# Minibinder mutants against a bacterial DUF6378 domain-containing protein

Target sequence: MNKLRSEILSAADKLINEDKAKEHGKASITMRRVARLWEAYLDLPEGTITPADACAMMSLLKKARFRMKKSRDNIIDDCGYTALQGELEERS

Starting binder sequence: GDDEEEEDEDEDAREASELRRELREMFKRDFGDDDEDFEEQLRAFLKLIFEYLPRTKSAADVARAARRLQRLNPDTEDPEFLDFLRGVLESA

This is the structural model for those sequences.
Amino acid sequence: MNKLRSEILSAADKLINEDKAKEHGKASITMRRVARLWEAYLDLPEGTITPADACAMMSLLKKARFRMKKSRDNIIDDCGYTALQGELEERS
Amino acid sequence: GDDEEEEDEDEDAREASELRRELREMFKRDFGDDDEDFEEQLRAFLKLIFEYLPRTKSAADVARAARRLQRLNPDTEDPEFLDFLRGVLESA
């Protein structure tokens, strides 16, 4: 039980750090692109959805997906997006 | 620019098709869409977004997003989603 929660948090930490390395430090650029995609789809002015908003929205996606499919990966991804949201909120 | 009054429905349809394709790729990466119908997942997610947006964005922006989704979704395929959008517009 205690090991399981630590495994989930460690996997999320590894996931978000590997994304940064793979994209050459482009995690914030990736979330900005996600935000721009949602803005375009919803016909919202640029800047309406911040990168932190995009993280919150992706977290909501993972919660919705978990309800439809009980998967550890959805939980790990949700933790990762929430951590990214926290980082981006403190930067802005 | 004043020359962008291009009220042409072909442009909306083409843009929507391209944006749906990009959204499908994003969902594929984050959800593994083998298990779930993309259209159904997208609509479920969009309902969750309208729980988030009104708390952080202006009523005008929320209404704009809802009207965009009405244009993008045929009313013959998902009357419950269109009823949801109508409710959003009445609240905005």
């Amino acid at each position: 039980m205690n090991k399981l929660r630590s495994e989930i948090l460690s996997a999320a930490d590894k996931l978000i750090n590997e994304d940064k390395a793979k994209e050459h430090g482009k995690a914030s650029i990736t979330m900005r692109r996600v935000a721009r995609l949602w803005e375009a789809y919803l016909d919202l002015p640029e800047g309406t959805i911040t990168p932190a908003d995009a993280c919150a929205m992706m977290s909501l996606l993972k919660k919705a997906r978990f309800r439809m499919k009980k998967s550890r990966d959805n939980i790990i991804d949700d933790c990762g997006y929430t951590a990214l949201q926290g980082e981006l909120e403190e930067r802005s | 620019g004043d020359d962008e009054e291009e009220e042409d429905e072909d442009e909306d349809a083409r843009e929507a098709s391209e944006l749906r394709r990009e959204l499908r790729e994003m969902f594929k990466r984050d959800f593994g869409d083998d298990d779930e119908d993309f259209e159904e997942q997208l609509r479920a997610f969009l309902k969750l977004i309208f729980e988030y947006l009104p708390r952080t964005k202006s009523a005008a922006d929320v209404a704009r997003a809802a009207r965009r989704l009405q244009r993008l979704n045929p009313d013959t395929e998902d009357p419950e989603f269109l009823d949801f959008l109508r409710g959003v517009l009445e609240s905005a």

All structures and binding outcomes here are computed, and none has been checked by experiment.

## Mutant 1: A44L

Introducing A44L into the binder leaves its predicted affinity about the same. A44, in helix 2, has no steady contact with the target, while leucine reaches target A64 and M68. Binder I49 meanwhile loses touch with target W38. The extra hydrophobic contact brings no net gain, and the starting design remains the reference, the best design so far.

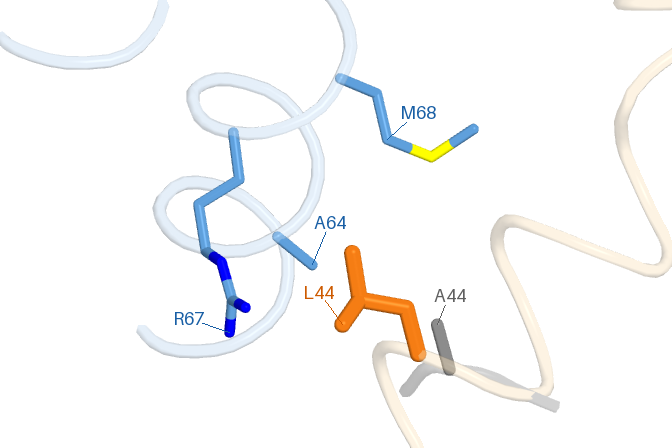
A44L beside target A64, R67 and M68, with the old side chain in gray, the new one in orange and target residues in blue. In every panel, a dashed line is a polar contact in that particular model; the text follows the consensus of the predictions, so the two can differ.

## Mutant 2: D61G

The D61G mutant's predicted affinity is lower than the reference's. D61 in helix 3 rests against target L44. Glycine hardly reaches that residue, and binder A65 loses it too. A new salt bridge from binder D33 to target R65 does not compensate. Glycine may also loosen the helix.

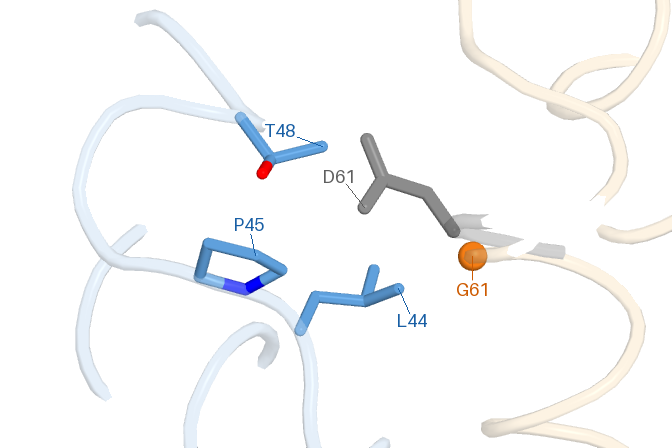
D61G with target L44, P45 and T48.

## Mutant 3: R68A

For this binder, R68A is predicted to be binding-neutral. R68 in helix 3 hydrogen-bonds to the backbone of target A40 and Y41 and lies against target L42 and D43. Alanine retains only the L42 contact, while binder R64 picks up target P45. The hydrogen bonds appear dispensable, perhaps because water can satisfy those backbone groups equally well. The reference stays.

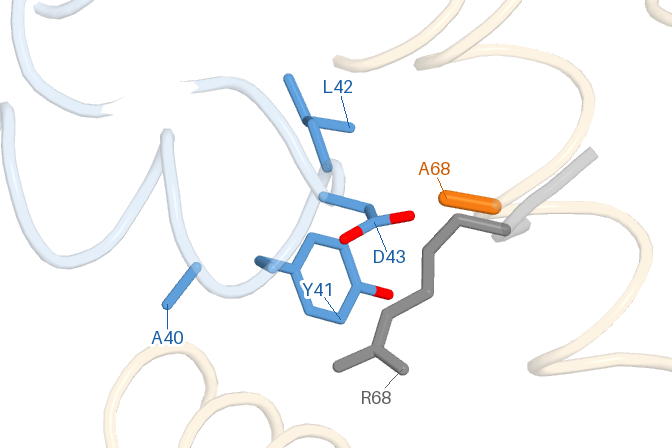
R68A with target A40, Y41, L42 and D43.

## Mutant 4: D61E

Mutant D61E has a computed affinity similar to the reference's and is not kept. Glutamate only grazes target L44 and T48, and binder A65 again loses target L44. Since that contact weakens with both glutamate and glycine, it does not explain their different outcomes. Retaining the charge or a helix-friendly residue may matter more.

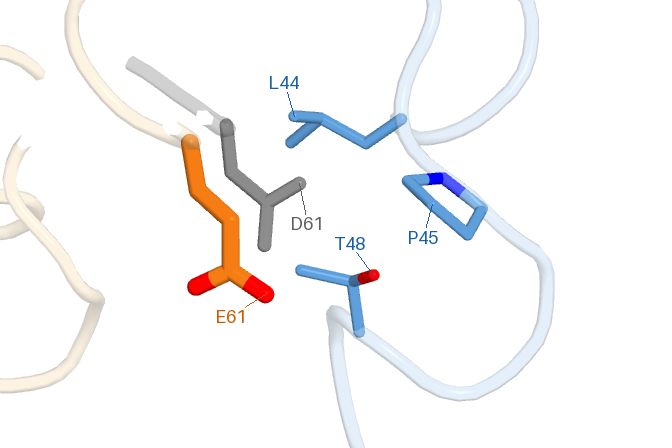
D61E with target L44, P45 and T48.

## Mutant 5: R64H and A65K

Predicted affinity with R64H and A65K is severely compromised. In the reference's helix 3, R64 forms a salt bridge and a backbone hydrogen bond with target D43, and A65 fits against target L42 and L44. The mutant cannot be placed reliably on the target, so its contacts are unknown. Histidine may be too short and too weakly charged for D43, and lysine may crowd the leucines, but the two effects cannot be separated.

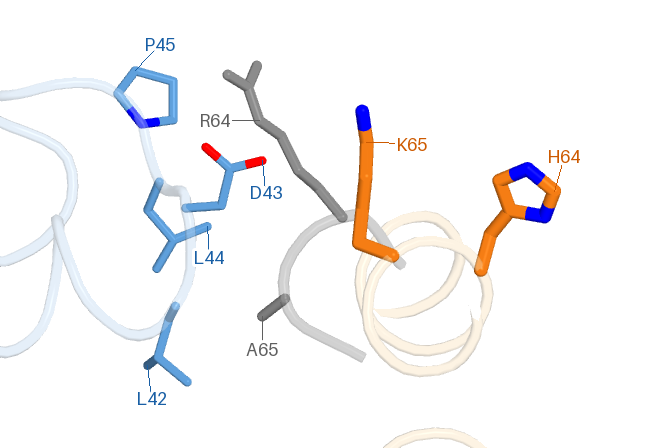
R64H and A65K laid onto the reference pose, with target L42, D43, L44 and P45.

## Mutant 6: L23Y and Y52H

Introducing L23Y and Y52H sharply lowers predicted affinity. L23 in helix 1 touches target L37, W38 and Y41, and tyrosine there loses Y41. Y52 in helix 2 hydrogen-bonds to target D53 and covers target A56, M57 and L60, whereas the smaller, more polar histidine keeps only L60. Both replacements give up hydrophobic contact, and either could contribute to the drop.

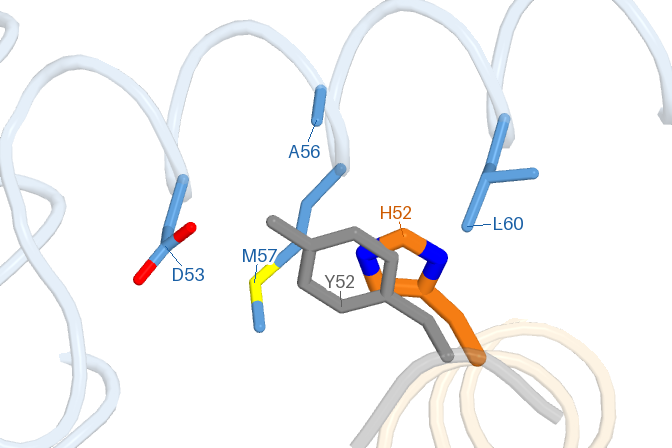
Y52H with target D53, A56, M57 and L60.

## Mutant 7: A44L and F45A

With A44L and F45A, the binder's affinity is predicted to be higher than the reference's. L44 again reaches target A64 and M68. F45 in helix 2 lies against target W38, M57 and L61, and alanine keeps only L61. Binder L19 gains target L37, while binder L72 loosens from target Y41.

Because A44L alone is neutral, F45A makes the difference, at least alongside L44. Lost contacts do not explain a gain, but the bulky ring may have kept the helices from settling comfortably on the target. Both replacements are carried into the new reference.

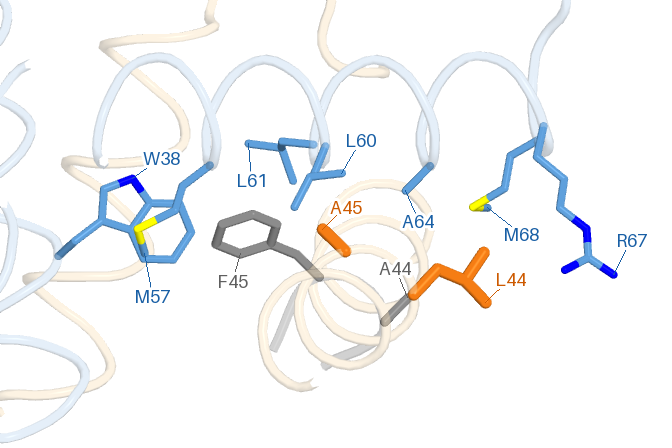
A44L and F45A with target W38, M57, L60, L61, A64, R67 and M68.

## Mutant 8: L46Q and L48N

Together, L46Q and L48N are predicted to hinder binding severely. These helix 2 leucines contact target Y41 and L60, respectively, and the mutant has no dependable modelled placement. Polar amides are poor substitutes on a hydrophobic surface, and asparagine also tends to weaken helices. The share owed to each replacement is unknown.

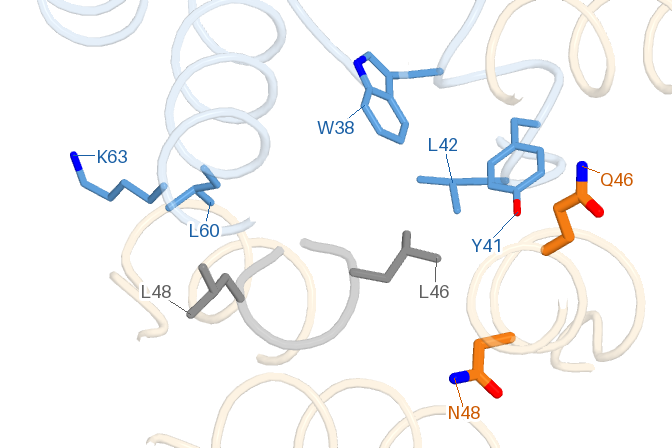
L46Q and L48N laid onto the reference pose, with target W38, Y41, L42, L60 and K63.

## Mutant 9: K57W

Mutant K57W falls below the reference in computed affinity. K57, in the loop before helix 3, forms a salt bridge with target D53 and a hydrogen bond to the backbone of target T48. Tryptophan keeps a bond to that backbone and adds contact with target L44 and I49, but cannot pair with the acid. Binder D30 also loses its salt bridge to target K62. Charge pairing seems to be worth more here than added hydrophobic surface.

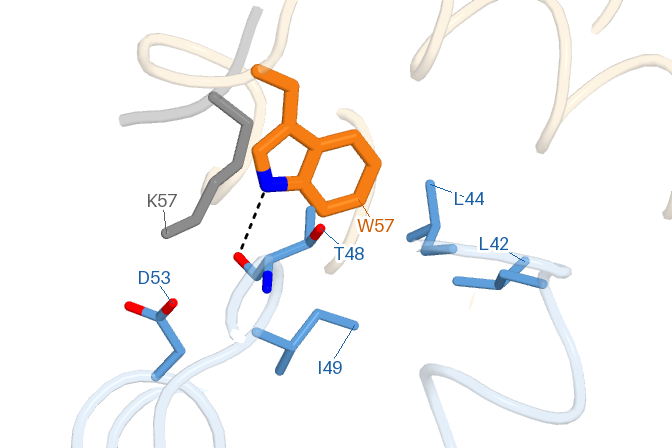
K57W with target L42, L44, T48, I49 and D53.

## Mutant 10: L23I and L53A

Predicted affinity with L23I and L53A is compromised. Isoleucine at 23 keeps leucine's partners, target L37, W38 and Y41, and position 53 in helix 2 is only marginally in contact before or after. Elsewhere, binder Y52 loses its hydrogen bond to target D53. The direct contacts explain little, though a beta-branched residue at 23 or a smaller one at 53 could shift the binder's helices.

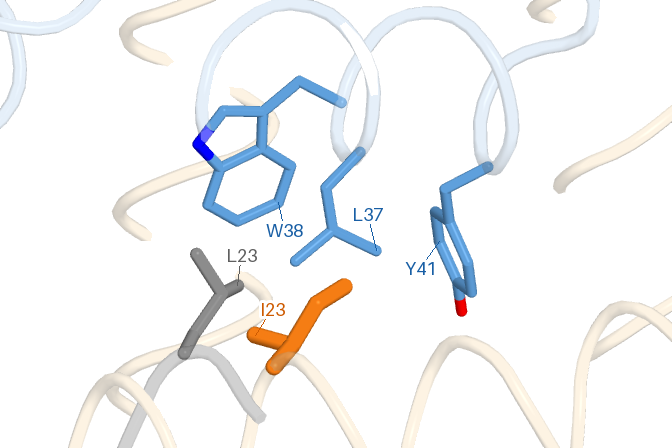
L23I with target L37, W38 and Y41.

## Mutant 11: R29Y and G32W

Introducing R29Y and G32W keeps predicted affinity about level. Position 29 in helix 1 has no steady target contact as either residue. G32, in the following loop, just brushes target R65, and tryptophan finds no lasting partner. Aromatic rings seem to add little when they do not engage the target, and neither is kept.

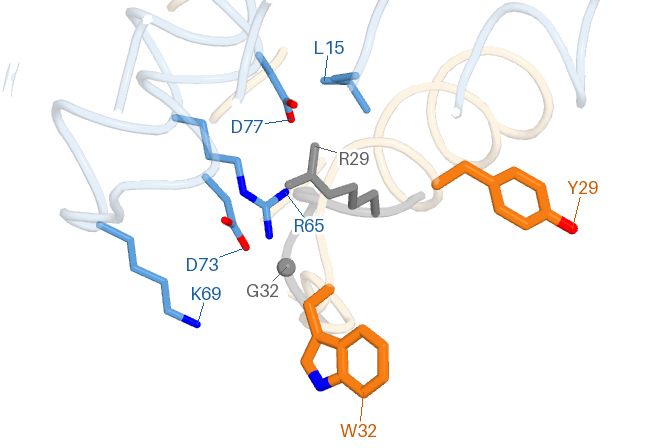
R29Y and G32W with target L15, R65, K69, D73 and D77.

## Mutant 12: R64F

The R64F mutant's modelled affinity is lower than the reference's. Arginine's salt bridge and backbone hydrogen bond to target D43 disappear, and phenylalanine makes only glancing contact. Binder D30 also loses its bonds to target K62 and R65. This single replacement suggests that D43 favors a positive partner at 64, consistent with the earlier mutant containing R64H.

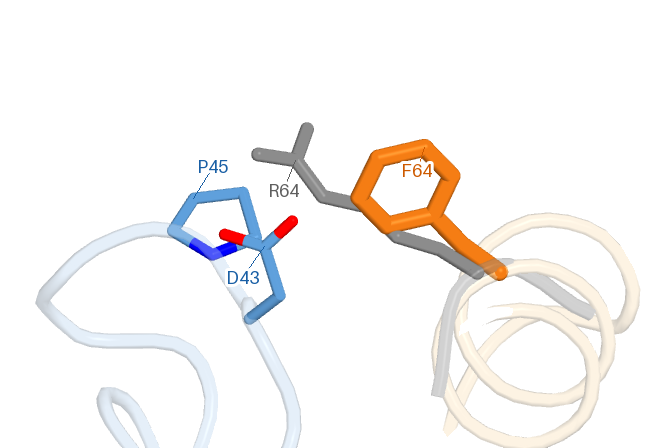
R64F with target D43 and P45.

## Mutant 13: L72I

For this binder, L72I is computed to be binding-neutral. L72 in helix 3 only skims target Y41 in the current reference. Isoleucine sits more firmly against the ring, while binder L19 loses target L37. Either aliphatic side chain appears adequate, and leucine stays.

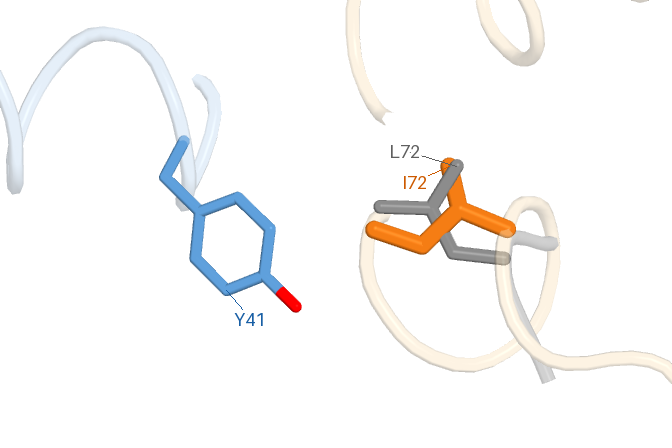
L72I with target Y41.

## Mutant 14: D30E

Mutant D30E has a higher predicted affinity than the reference. D30 in helix 1 forms a salt bridge with target K62 and a backbone hydrogen bond with target R65. Glutamate keeps the salt bridge, moves the backbone bond to K62, lies against target M58, K62 and Y81, and hydrogen-bonds to Y81. Both acids sit near the like charge of target D77.

Elsewhere, binder R20 gains a hydrogen bond to target Y41, and binder M26 trades target V34 for W38. The extra methylene probably lets the acid reach Y81 without giving up K62. D30E joins A44L and F45A in the reference.

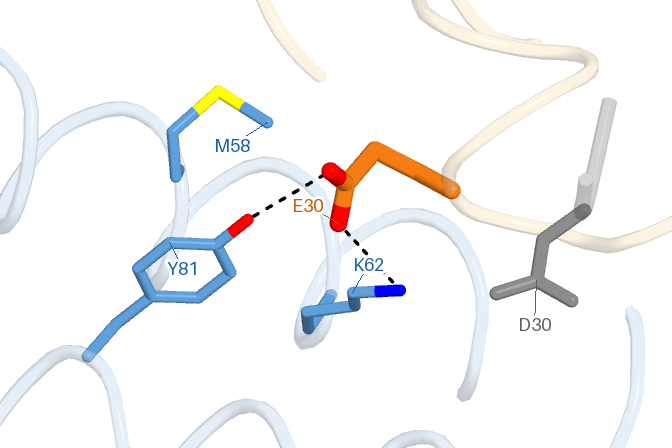
D30E with target M58, K62 and Y81, the previous binder laid onto the new pose.

## Mutant 15: E39P and I49V

Predicted affinity with E39P and I49V is reduced. I49 in helix 2 touches target W38 and M57, and the shorter valine reaches only M57. Binder R20 also loses its hydrogen bond to target Y41. Position 39 has no steady target contact either way, but proline could disturb helix 2, so either replacement may be responsible.

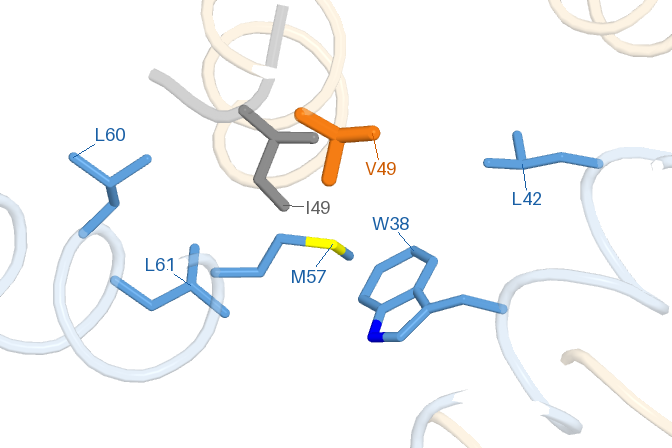
I49V with target W38, L42, M57, L60 and L61.

## Mutant 16: L19Q and Y52V

Introducing L19Q and Y52V lowers the binder's expected affinity. L19 in helix 1 lies against target A40 and Y41, and glutamine holds neither. Valine at 52 loses tyrosine's hydrogen bond to target D53 and its coverage of A56 and M57, scarcely reaching L60. Both mutants that shrink Y52 fare worse, although each carries another replacement.

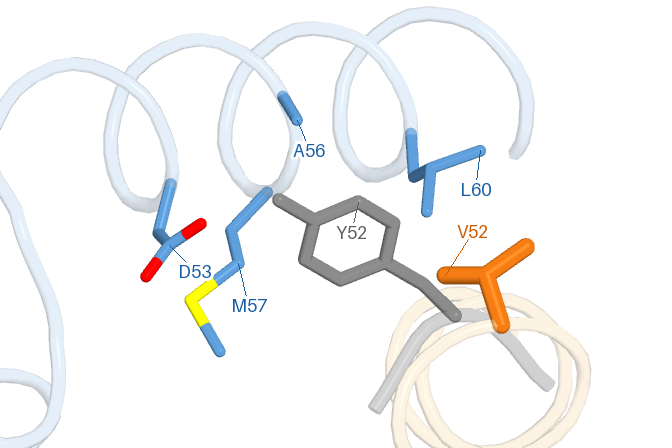
Y52V with target D53, A56, M57 and L60.

## Mutant 17: E25Q and I49V

With E25Q and I49V, computed affinity is lower than the reference's. Position 25 in helix 1 makes no steady target contact as either residue. Valine at 49 again keeps target M57 and loses W38, and binder L42 loses W38 as well. The repeated drop points toward I49V without isolating it. The lost contact may not be the whole reason, since I49 also leaves W38 in some neutral mutants.

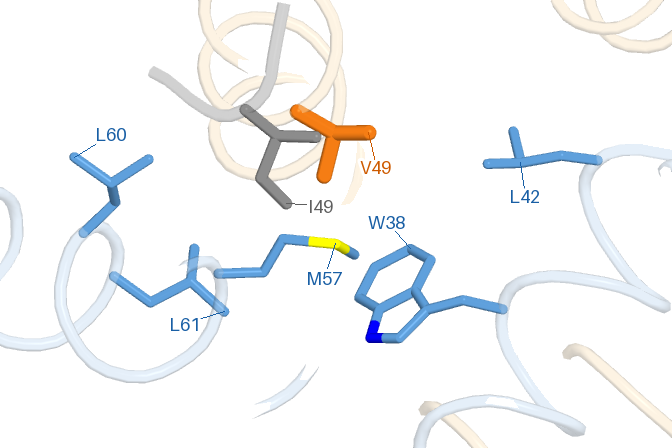
I49V with target W38, L42, M57, L60 and L61.

## Mutant 18: L19F and F31M

For this binder, L19F with F31M is predicted to hinder binding. Phenylalanine at 19 keeps target Y41 and exchanges A40 for L37. F31 in helix 1 spans target L61, K62, R65 and N74, while methionine retains only K62. Binder E30 also loses its salt bridge to K62. The F31 ring may help seat this end of the helix, though L19F could contribute to the loss.

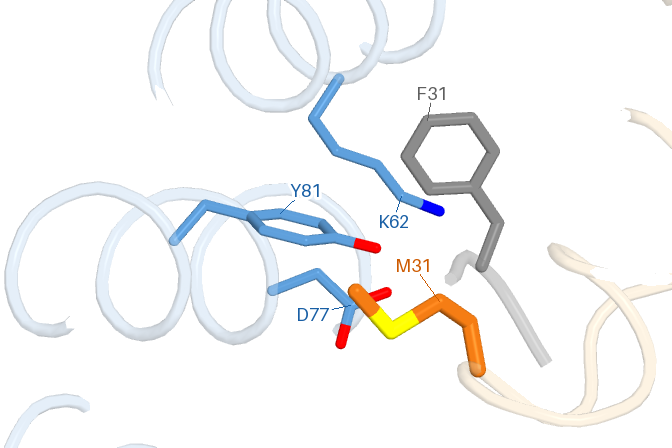
F31M with target K62, D77 and Y81, the previous binder laid onto the new pose.

## The final design

The best design is mutant 14, carrying D30E, A44L and F45A. Its predicted binding is far better than the starting design's, and its interface is modelled with confidence.

Final binder sequence: GDDEEEEDEDEDAREASELRRELREMFKREFGDDDEDFEEQLRLALKLIFEYLPRTKSAADVARAARRLQRLNPDTEDPEFLDFLRGVLESA

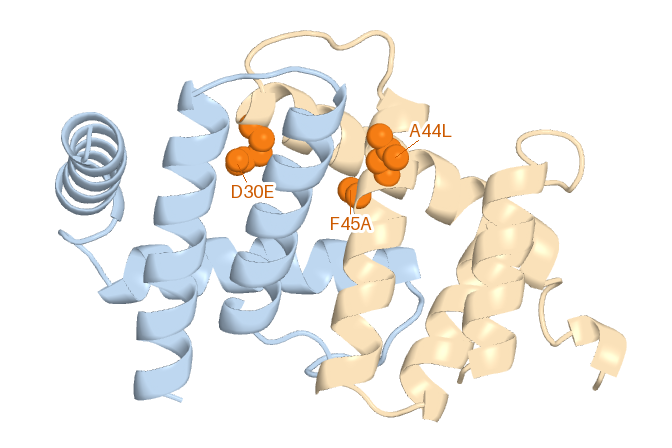
The final complex, with the target in pale blue, the binder in pale orange and the side chains that differ from the start as orange spheres.

## What this target wants from a binder

The predictions favor hydrophobic coverage of target L37, W38, Y41, M57, L60 and L61. Binder L19, L23, F31, L48 and I49 supply much of it, and Y52 adds a ring whose hydroxyl can reach target D53. Evidence for these positions comes from paired replacements, so their individual importance is uncertain. More bulk is not always favored: alanine outperforms phenylalanine at binder 45 when leucine occupies 44.

Around that surface, the predictions favor complementary charges with enough reach. These are glutamate at binder 30 for target K62 and Y81, lysine at 57 for target D53, and arginine at 64 for target D43. Binder positions 29, 32, 68 and 72 tolerate the replacements tried, and 61 accepts either acid.

The predictions argue against aromatic replacements for K57 or R64 and against glycine at 61. More tentatively, they disfavor shrinking F31, I49 or Y52, putting polar residues at 19, 46 or 48, and placing a long charged side chain at 65 against the target's leucines.